Engineer: What is the target, and what are we starting from?

Analyst: The target is an IS110 family transposase from Gammaproteobacteria, an enzyme that moves a mobile piece of DNA; the sequence may be one domain of it.

Target: MNHVTLLGIDLAKDVFQLHGVNENGKKILGKKICRTELPQFSANLPPCKIAMEACGSSNYWARKFLSYGHEVSQISPHHVKPFVQGNKNDKNDAKAISIAAR

Analyst: The binder is an 86-residue helical miniprotein.

Starting design: MSARRRRRLREILSEVDDFLEDAMREAIRGLSPRLKRRAWREARRAARHLRRLARRMFERGNPRVLAEMRVLAFFLARRIAREVAQ

Predicted structure:
């Protein structure tokens, strides 16, 4: 089945980057979308899991996506900064970033 | 671990490396050659983290390891590009 099961959204400043994959990890959606277009696009998207980094606006978007029937995961910025602190070991590694293992 | 499972894990780890490479190429588009070199240095560090995570997910029987790793590579690559550009 070739439909989006997991959608990553980079909530950038003005233009959001969308990265949708099927269950096997094949990219099937890649696009830039502006803030005003995202509500209608996501509302028309069949229910799937949406992932985004936690940020100042992510709670707002999470509520909207939930209202459209999607599942939502928010990723802590600390868990997506593998080079934060530039330190000597893997304590900052990405194992806590697993969206599904949570 | 059986030989079949070891082979599957190697395939998954190879895919994860490719996911990060592809995501990095898109994320660093437009950066200067100097910033691209910094970004690729950070990407090698990120690749080690991603492979470790993918191995643990595989060992726990997660059926969605490739999908989750591809989206995670997307987030990491864009984060790296932004950090080196600051």

Engineer: How does it sit, and how solid is that picture?

Analyst: Nothing here has been tested at the bench: the structures and the effects on binding are all model predictions. In the modelled pose, the binder's helix 3 lies along the target's strands. F74 and F75 cover a patch including G8, I9, A51 and M52, with V71 beside them on L6 and V21. Around that greasy center, R78 and R82 pair with the acids D10 and E53, and R70 reaches V21, K27 and the backbone of G25. From helix 2, R52 pairs with D90.

Engineer: Round one is A67W+R70E, both on helix 3. Where does the variant stand relative to the working design?

Analyst: Far behind it, by prediction, so the start stays. A67 only brushes the loop around N22 to G25, while R70 makes real contacts there. With both replacements, the model no longer settles on a placement. An acid at 70 would face K27 without arginine's hydrogen bond to G25, which may contribute, but the pair can't be separated.

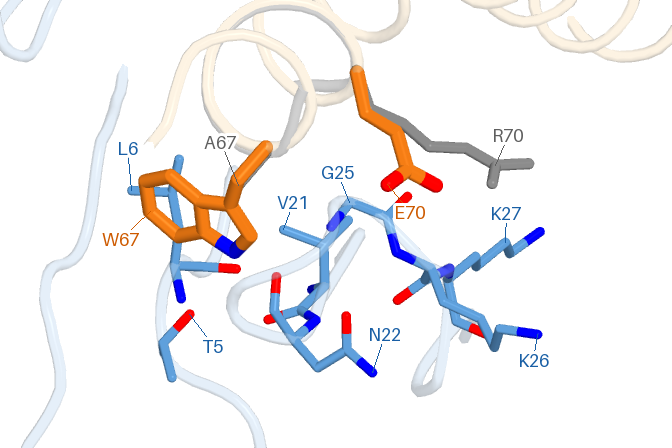
A67W and R70E laid onto the earlier design's pose, with old side chains gray, new ones orange and target residues such as V21, G25 and K27 blue. In every panel, a dashed line is a polar contact in that particular model; the description keeps to bonds found in a majority of the models.

Engineer: Next, F74N+F75I, in the middle of helix 3. Tighter or looser?

Analyst: Much looser, the model expects, and the start is kept. F74 lies against G8, D10, Q17 and H19, and F75 against the neighboring patch from G8 to I75. Again no reliable placement emerges. Losing two aromatic rings, one to a polar side chain, probably strips away much of the greasy contact; which loss matters more is unknown.

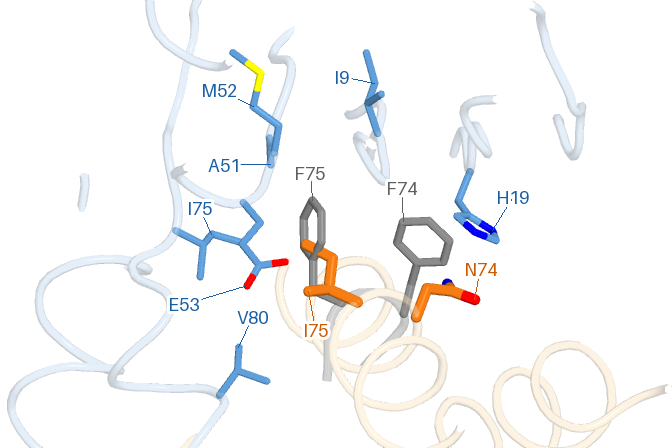
F74N and F75I, with target residues including H19, A51, M52 and I75.

Engineer: Does binding survive V71I, also on helix 3?

Analyst: Yes, it is predicted to hold about level, though with no gain to carry forward. V71 touches L6 and V21; I71 keeps both and adds G8 and H19. Both side chains are greasy and similar in shape, which likely explains the tolerance. The extra contacts bring no predicted benefit.

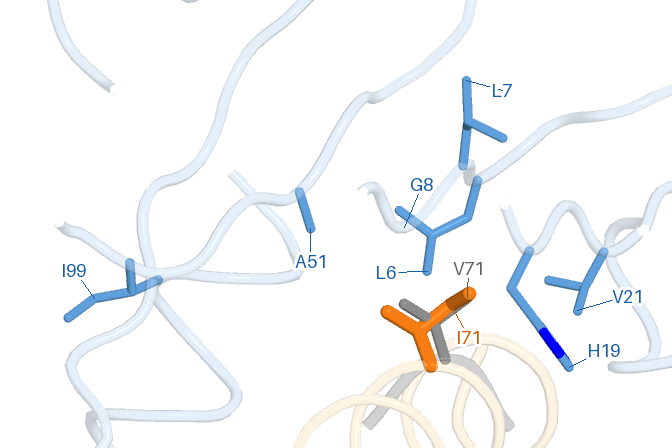
V71I, with target residues including L6, G8, H19 and V21.

Engineer: Now M57K+F75L, one on helix 2 and one on helix 3. Does the variant hold on as well as before?

Analyst: Far better, according to the model, so both replacements enter the working design. L75 keeps A51 and M52 but gives up G8, I9, E53 and I75, and the binder shifts in its pose. Position 57 has no lasting target contact before or after. Leucine is still greasy but smaller than phenylalanine, so it may let the helix settle differently. The contact list alone doesn't explain so large a gain, nor can it be credited to either replacement.

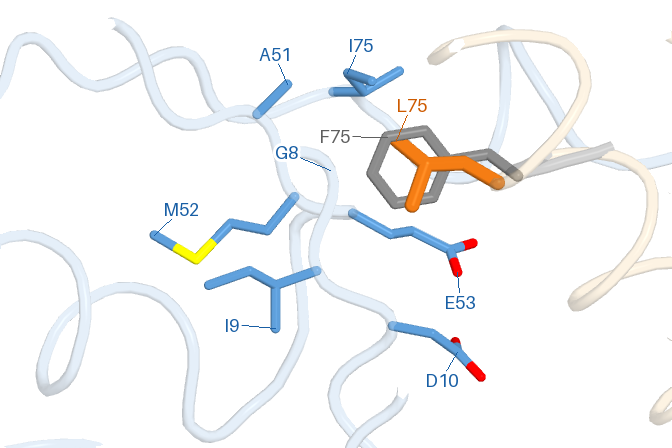
F75L, with target residues including G8, I9, A51, M52 and E53.

Engineer: What is the expected outcome of F19Y+V84A, on helices 1 and 3?

Analyst: Likely improved, and both are carried forward. F19 grazes G25; Y19 grazes N24 and G25. Position 84 has no steady contact either way. Tyrosine keeps the ring and adds a polar hydroxyl, a plausible fit for a loop, but the contacts barely change and V84A could share the credit.

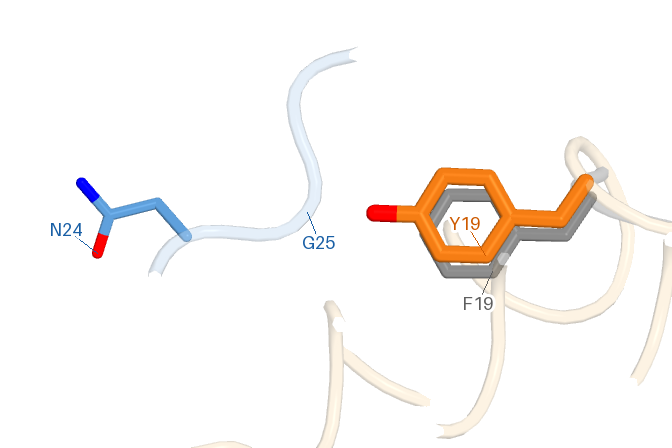
F19Y beside target residues N24 and G25.

Engineer: R56H, on helix 2: where does it stand against the working design?

Analyst: About level, by prediction, and R56 stays. The arginine merely skims I97 and A101, and the histidine has no lasting contact. There was probably little to lose.

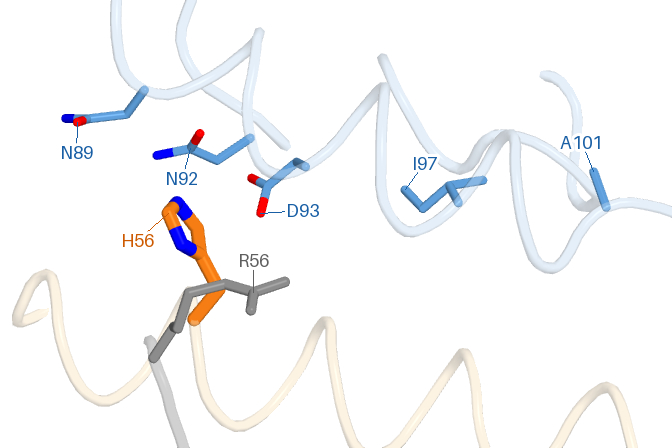
R56H, with target residues N89, N92, D93, I97 and A101.

Engineer: Would R79H, on helix 3, tighten or loosen the grip?

Analyst: Neither, the model suggests, so R79 remains. In the working design, R79 forms a salt bridge with E53. H79 hydrogen-bonds to E53 instead and also rests on P77, with a shift in pose. Keeping a polar partner for that acid may be enough here.

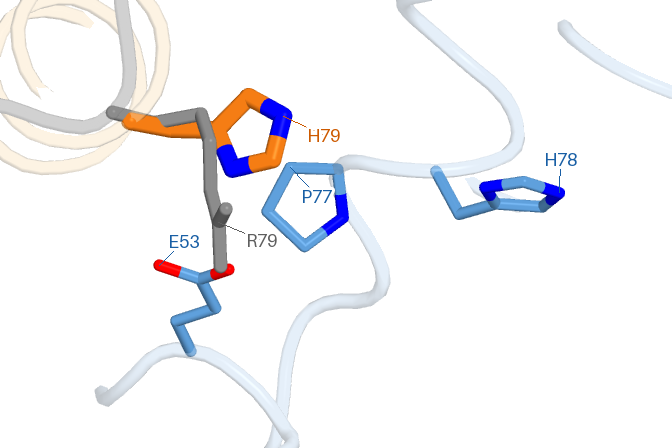
R79H, with target residues E53, P77 and H78.

Engineer: Y19Q takes us back to helix 1. Does binding survive intact?

Analyst: No, it is predicted to weaken badly, and Y19 is retained. Its light touch on N24 and G25 disappears, the pose shifts, and R79 picks up P77 without rescuing the design. Glutamine is polar but has no ring, so the aromatic face probably matters. This replacement came alone, so the drop belongs to position 19.

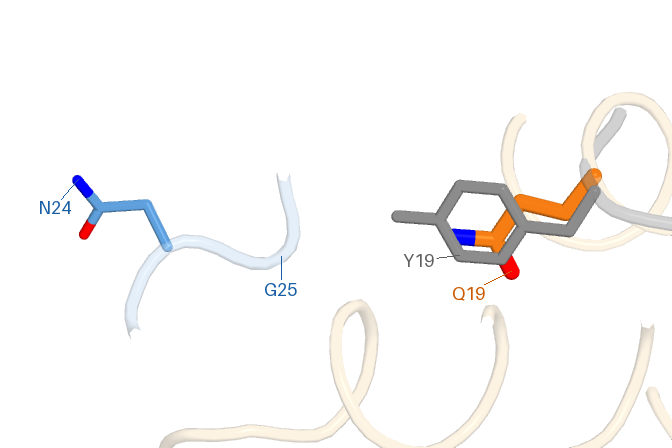
Y19Q, with target residues N24 and G25.

Engineer: Then Y19F+L75F, which puts the starting residues back at both positions. Does it hold on as well?

Analyst: No, far less well in the prediction, so Y19 and L75 stay. F19 now presses on G25, and F75 recovers its broad contact with G8, I9, A51, M52, E53 and I75. The design still falls, so more contact is not the same as better predicted binding. Phenylalanine's extra bulk at 75 may force a poorer overall fit, but the two reversals aren't separated.

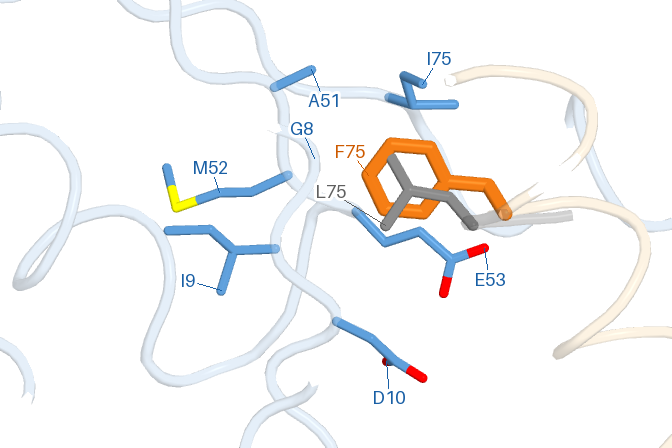
L75F, with target residues including G8, I9, M52 and E53.

Engineer: What is expected of R70S, on helix 3?

Analyst: A likely improvement, and S70 joins the working design. R70's contacts with V21, K27 and the backbone of G25 go, as does V71's contact with V21. In exchange, S70 hydrogen-bonds to H19, and Y19 now packs against G25 and hydrogen-bonds to its backbone. The smaller side chain may leave Y19 freer to use that loop.

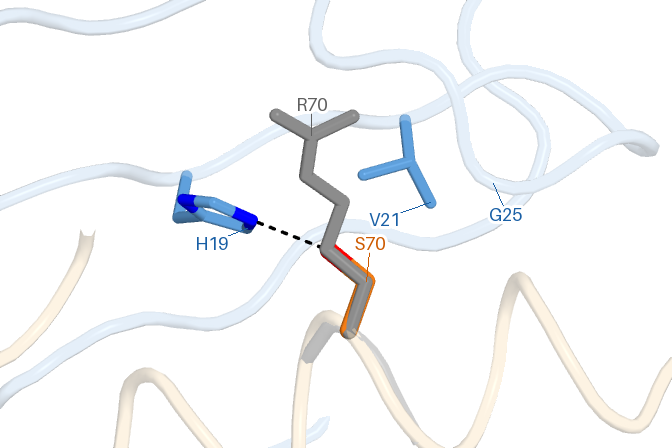
R70S, with the old binder laid onto the new pose and target residues H19, V21 and G25.

Engineer: A47L+S70G, on helices 2 and 3: ahead of or behind the working design?

Analyst: Behind it, in the model's ranking, so neither is kept. G70 only grazes H19, having no side chain to replace serine's hydrogen bond. Y19 moves its hydrogen bond from the backbone of G25 to that of N24. Position 47 touches nothing steadily before or after. The lost serine is a reasonable suspect, but A47L came with it.

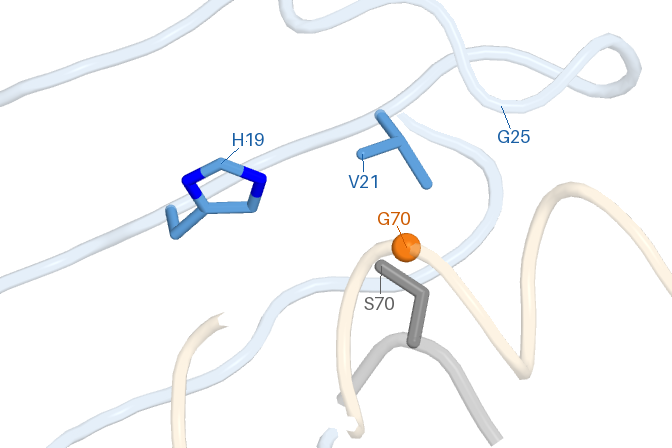
S70G, with target residues H19, V21 and G25.

Engineer: Does W40V, on helix 2, tighten or loosen things?

Analyst: Neither, as predicted, and W40 stays. The tryptophan has no steady target contact; V40 finds A100, and H49 gains P82. These small greasy additions don't appear to move the result.

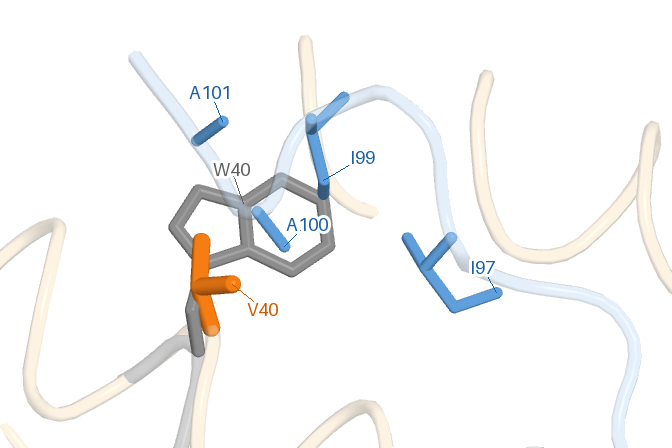
W40V, with target residues I97, I99, A100 and A101.

Engineer: Does binding survive D17T+R48F, on helices 1 and 2?

Analyst: Yes, roughly intact by prediction, with neither adopted. T17 comes near A96, and R48's faint touch on D90 becomes an equally faint one on D93. Contacts this weak probably carry little either way.

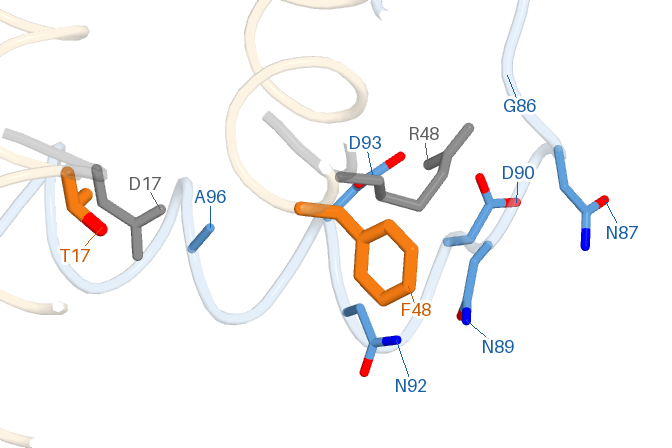
D17T and R48F, with target residues including D90, D93 and A96.

Engineer: R52 paired with D90 at the start. Does R52H hold on as well as the working design?

Analyst: Just as well, the model says, and R52 stays. That salt bridge is already absent from the working design, so there is no steady contact here to lose. The pose shifts, L72 leaves I75 and R79 gains P77, yet the ranking hardly moves.

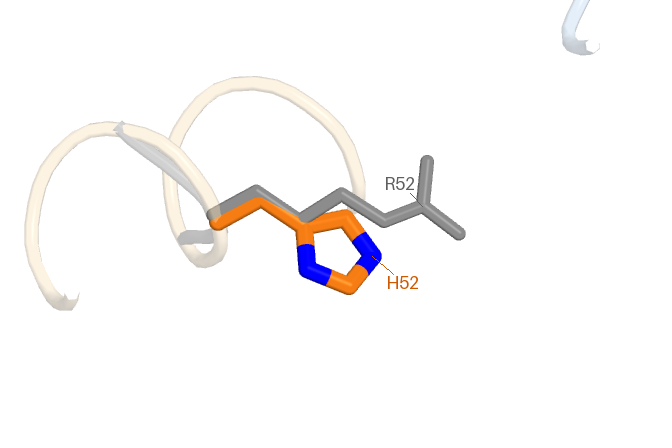
R52H, with the old binder laid onto the new pose and no target residue close enough to be drawn.

Engineer: And the expected outcome of R64N+L76Y, in a loop and on helix 3?

Analyst: Likely comparable, so both original residues remain. L76 and Y76 both rest on V80, and tyrosine's ring can supply greasy contact as leucine does. N64 only skims K49.

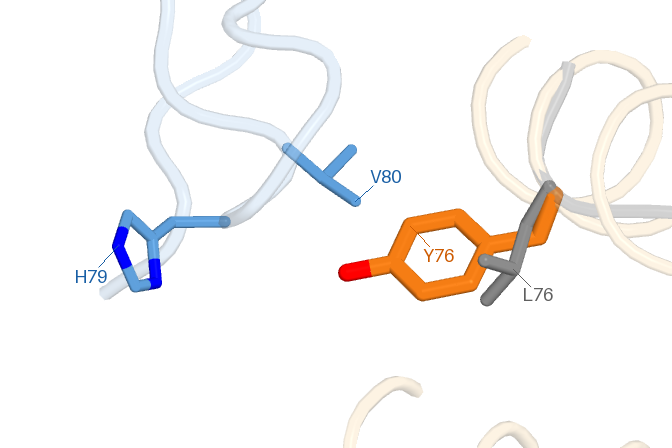
L76Y, with the old binder laid onto the new pose and target residues H79 and V80.

Engineer: Where does P33G+H49F, both on helix 2, stand?

Analyst: Level with the working design, by prediction, and not carried forward. H49 sits on F83; F49 keeps that and adds D93 and A96, while R52 gains a salt bridge with D93. Position 33 has no steady contact. The contacts don't explain why these additions bring no gain.

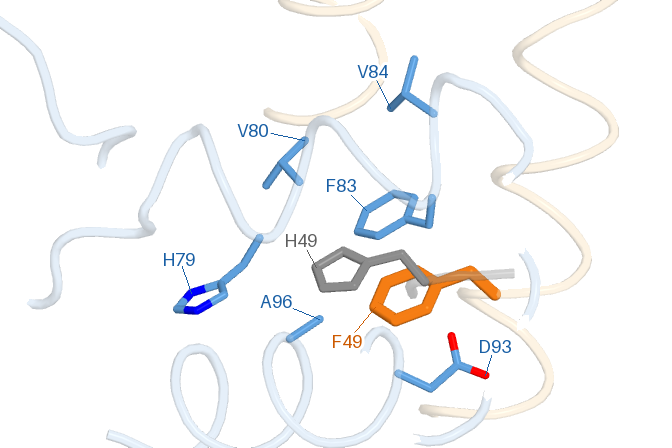
H49F, with target residues including V80, F83, D93 and A96.

Engineer: Last, L72A+L75Q on helix 3. Tighter or looser?

Analyst: Looser, the model predicts, so both leucines stay. L72 loses I75 altogether, and L75's packing on M52 becomes a glancing touch. Shrinking one greasy side chain and making the other polar likely weakens this patch, though the shares can't be split.

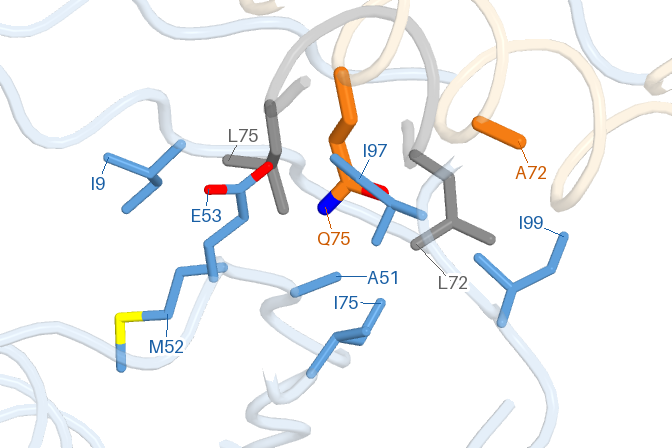
L72A and L75Q, with target residues including A51, M52, E53 and I75.

Engineer: So where do we finish?

Analyst: With the design from the R70S round, which carries F19Y, M57K, R70S, F75L and V84A. It is predicted to bind far better than the start, in a confidently modelled pose.

Final design: MSARRRRRLREILSEVDDYLEDAMREAIRGLSPRLKRRAWREARRAARHLRRLARRKFERGNPRVLAEMSVLAFLLARRIAREAAQ

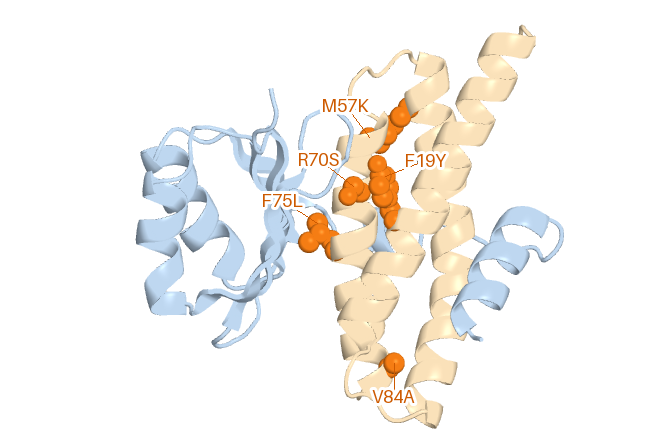
The whole final complex, target pale blue and binder pale orange, with the side chains that differ from the start as orange spheres.

Engineer: What does this target want from a binder?

Analyst: The predictions favor a greasy helix 3 over the strands. V71 sits on L6 and G8, and isoleucine serves equally well there. F74 covers G8 through H19; its one replacement, asparagine, failed alongside F75I. At 75, leucine looks best, but every test there had a companion. L72 on I75 and L76 on V80 complete the patch, and tyrosine seems tolerated at 76.

Engineer: And around that patch?

Analyst: Position 19 wants tyrosine against the G25 loop: glutamine alone is predicted to cost a lot, and phenylalanine fell only in company. Position 70 favors a small polar serine near H19 over arginine; glycine and glutamate both fared worse, each with a partner. Basic R78 and R82 suit D10 and E53, and E83 suits K81, though none of these was varied. R79 also meets E53 but sits near the like-charged K81, and histidine does as well.

Engineer: What should be avoided?

Analyst: Polar side chains in the greasy patch, an acid near K27, and chasing contact for its own sake. Much of helix 2 looks forgiving, so the predictions favor spending effort on helix 3 and Y19.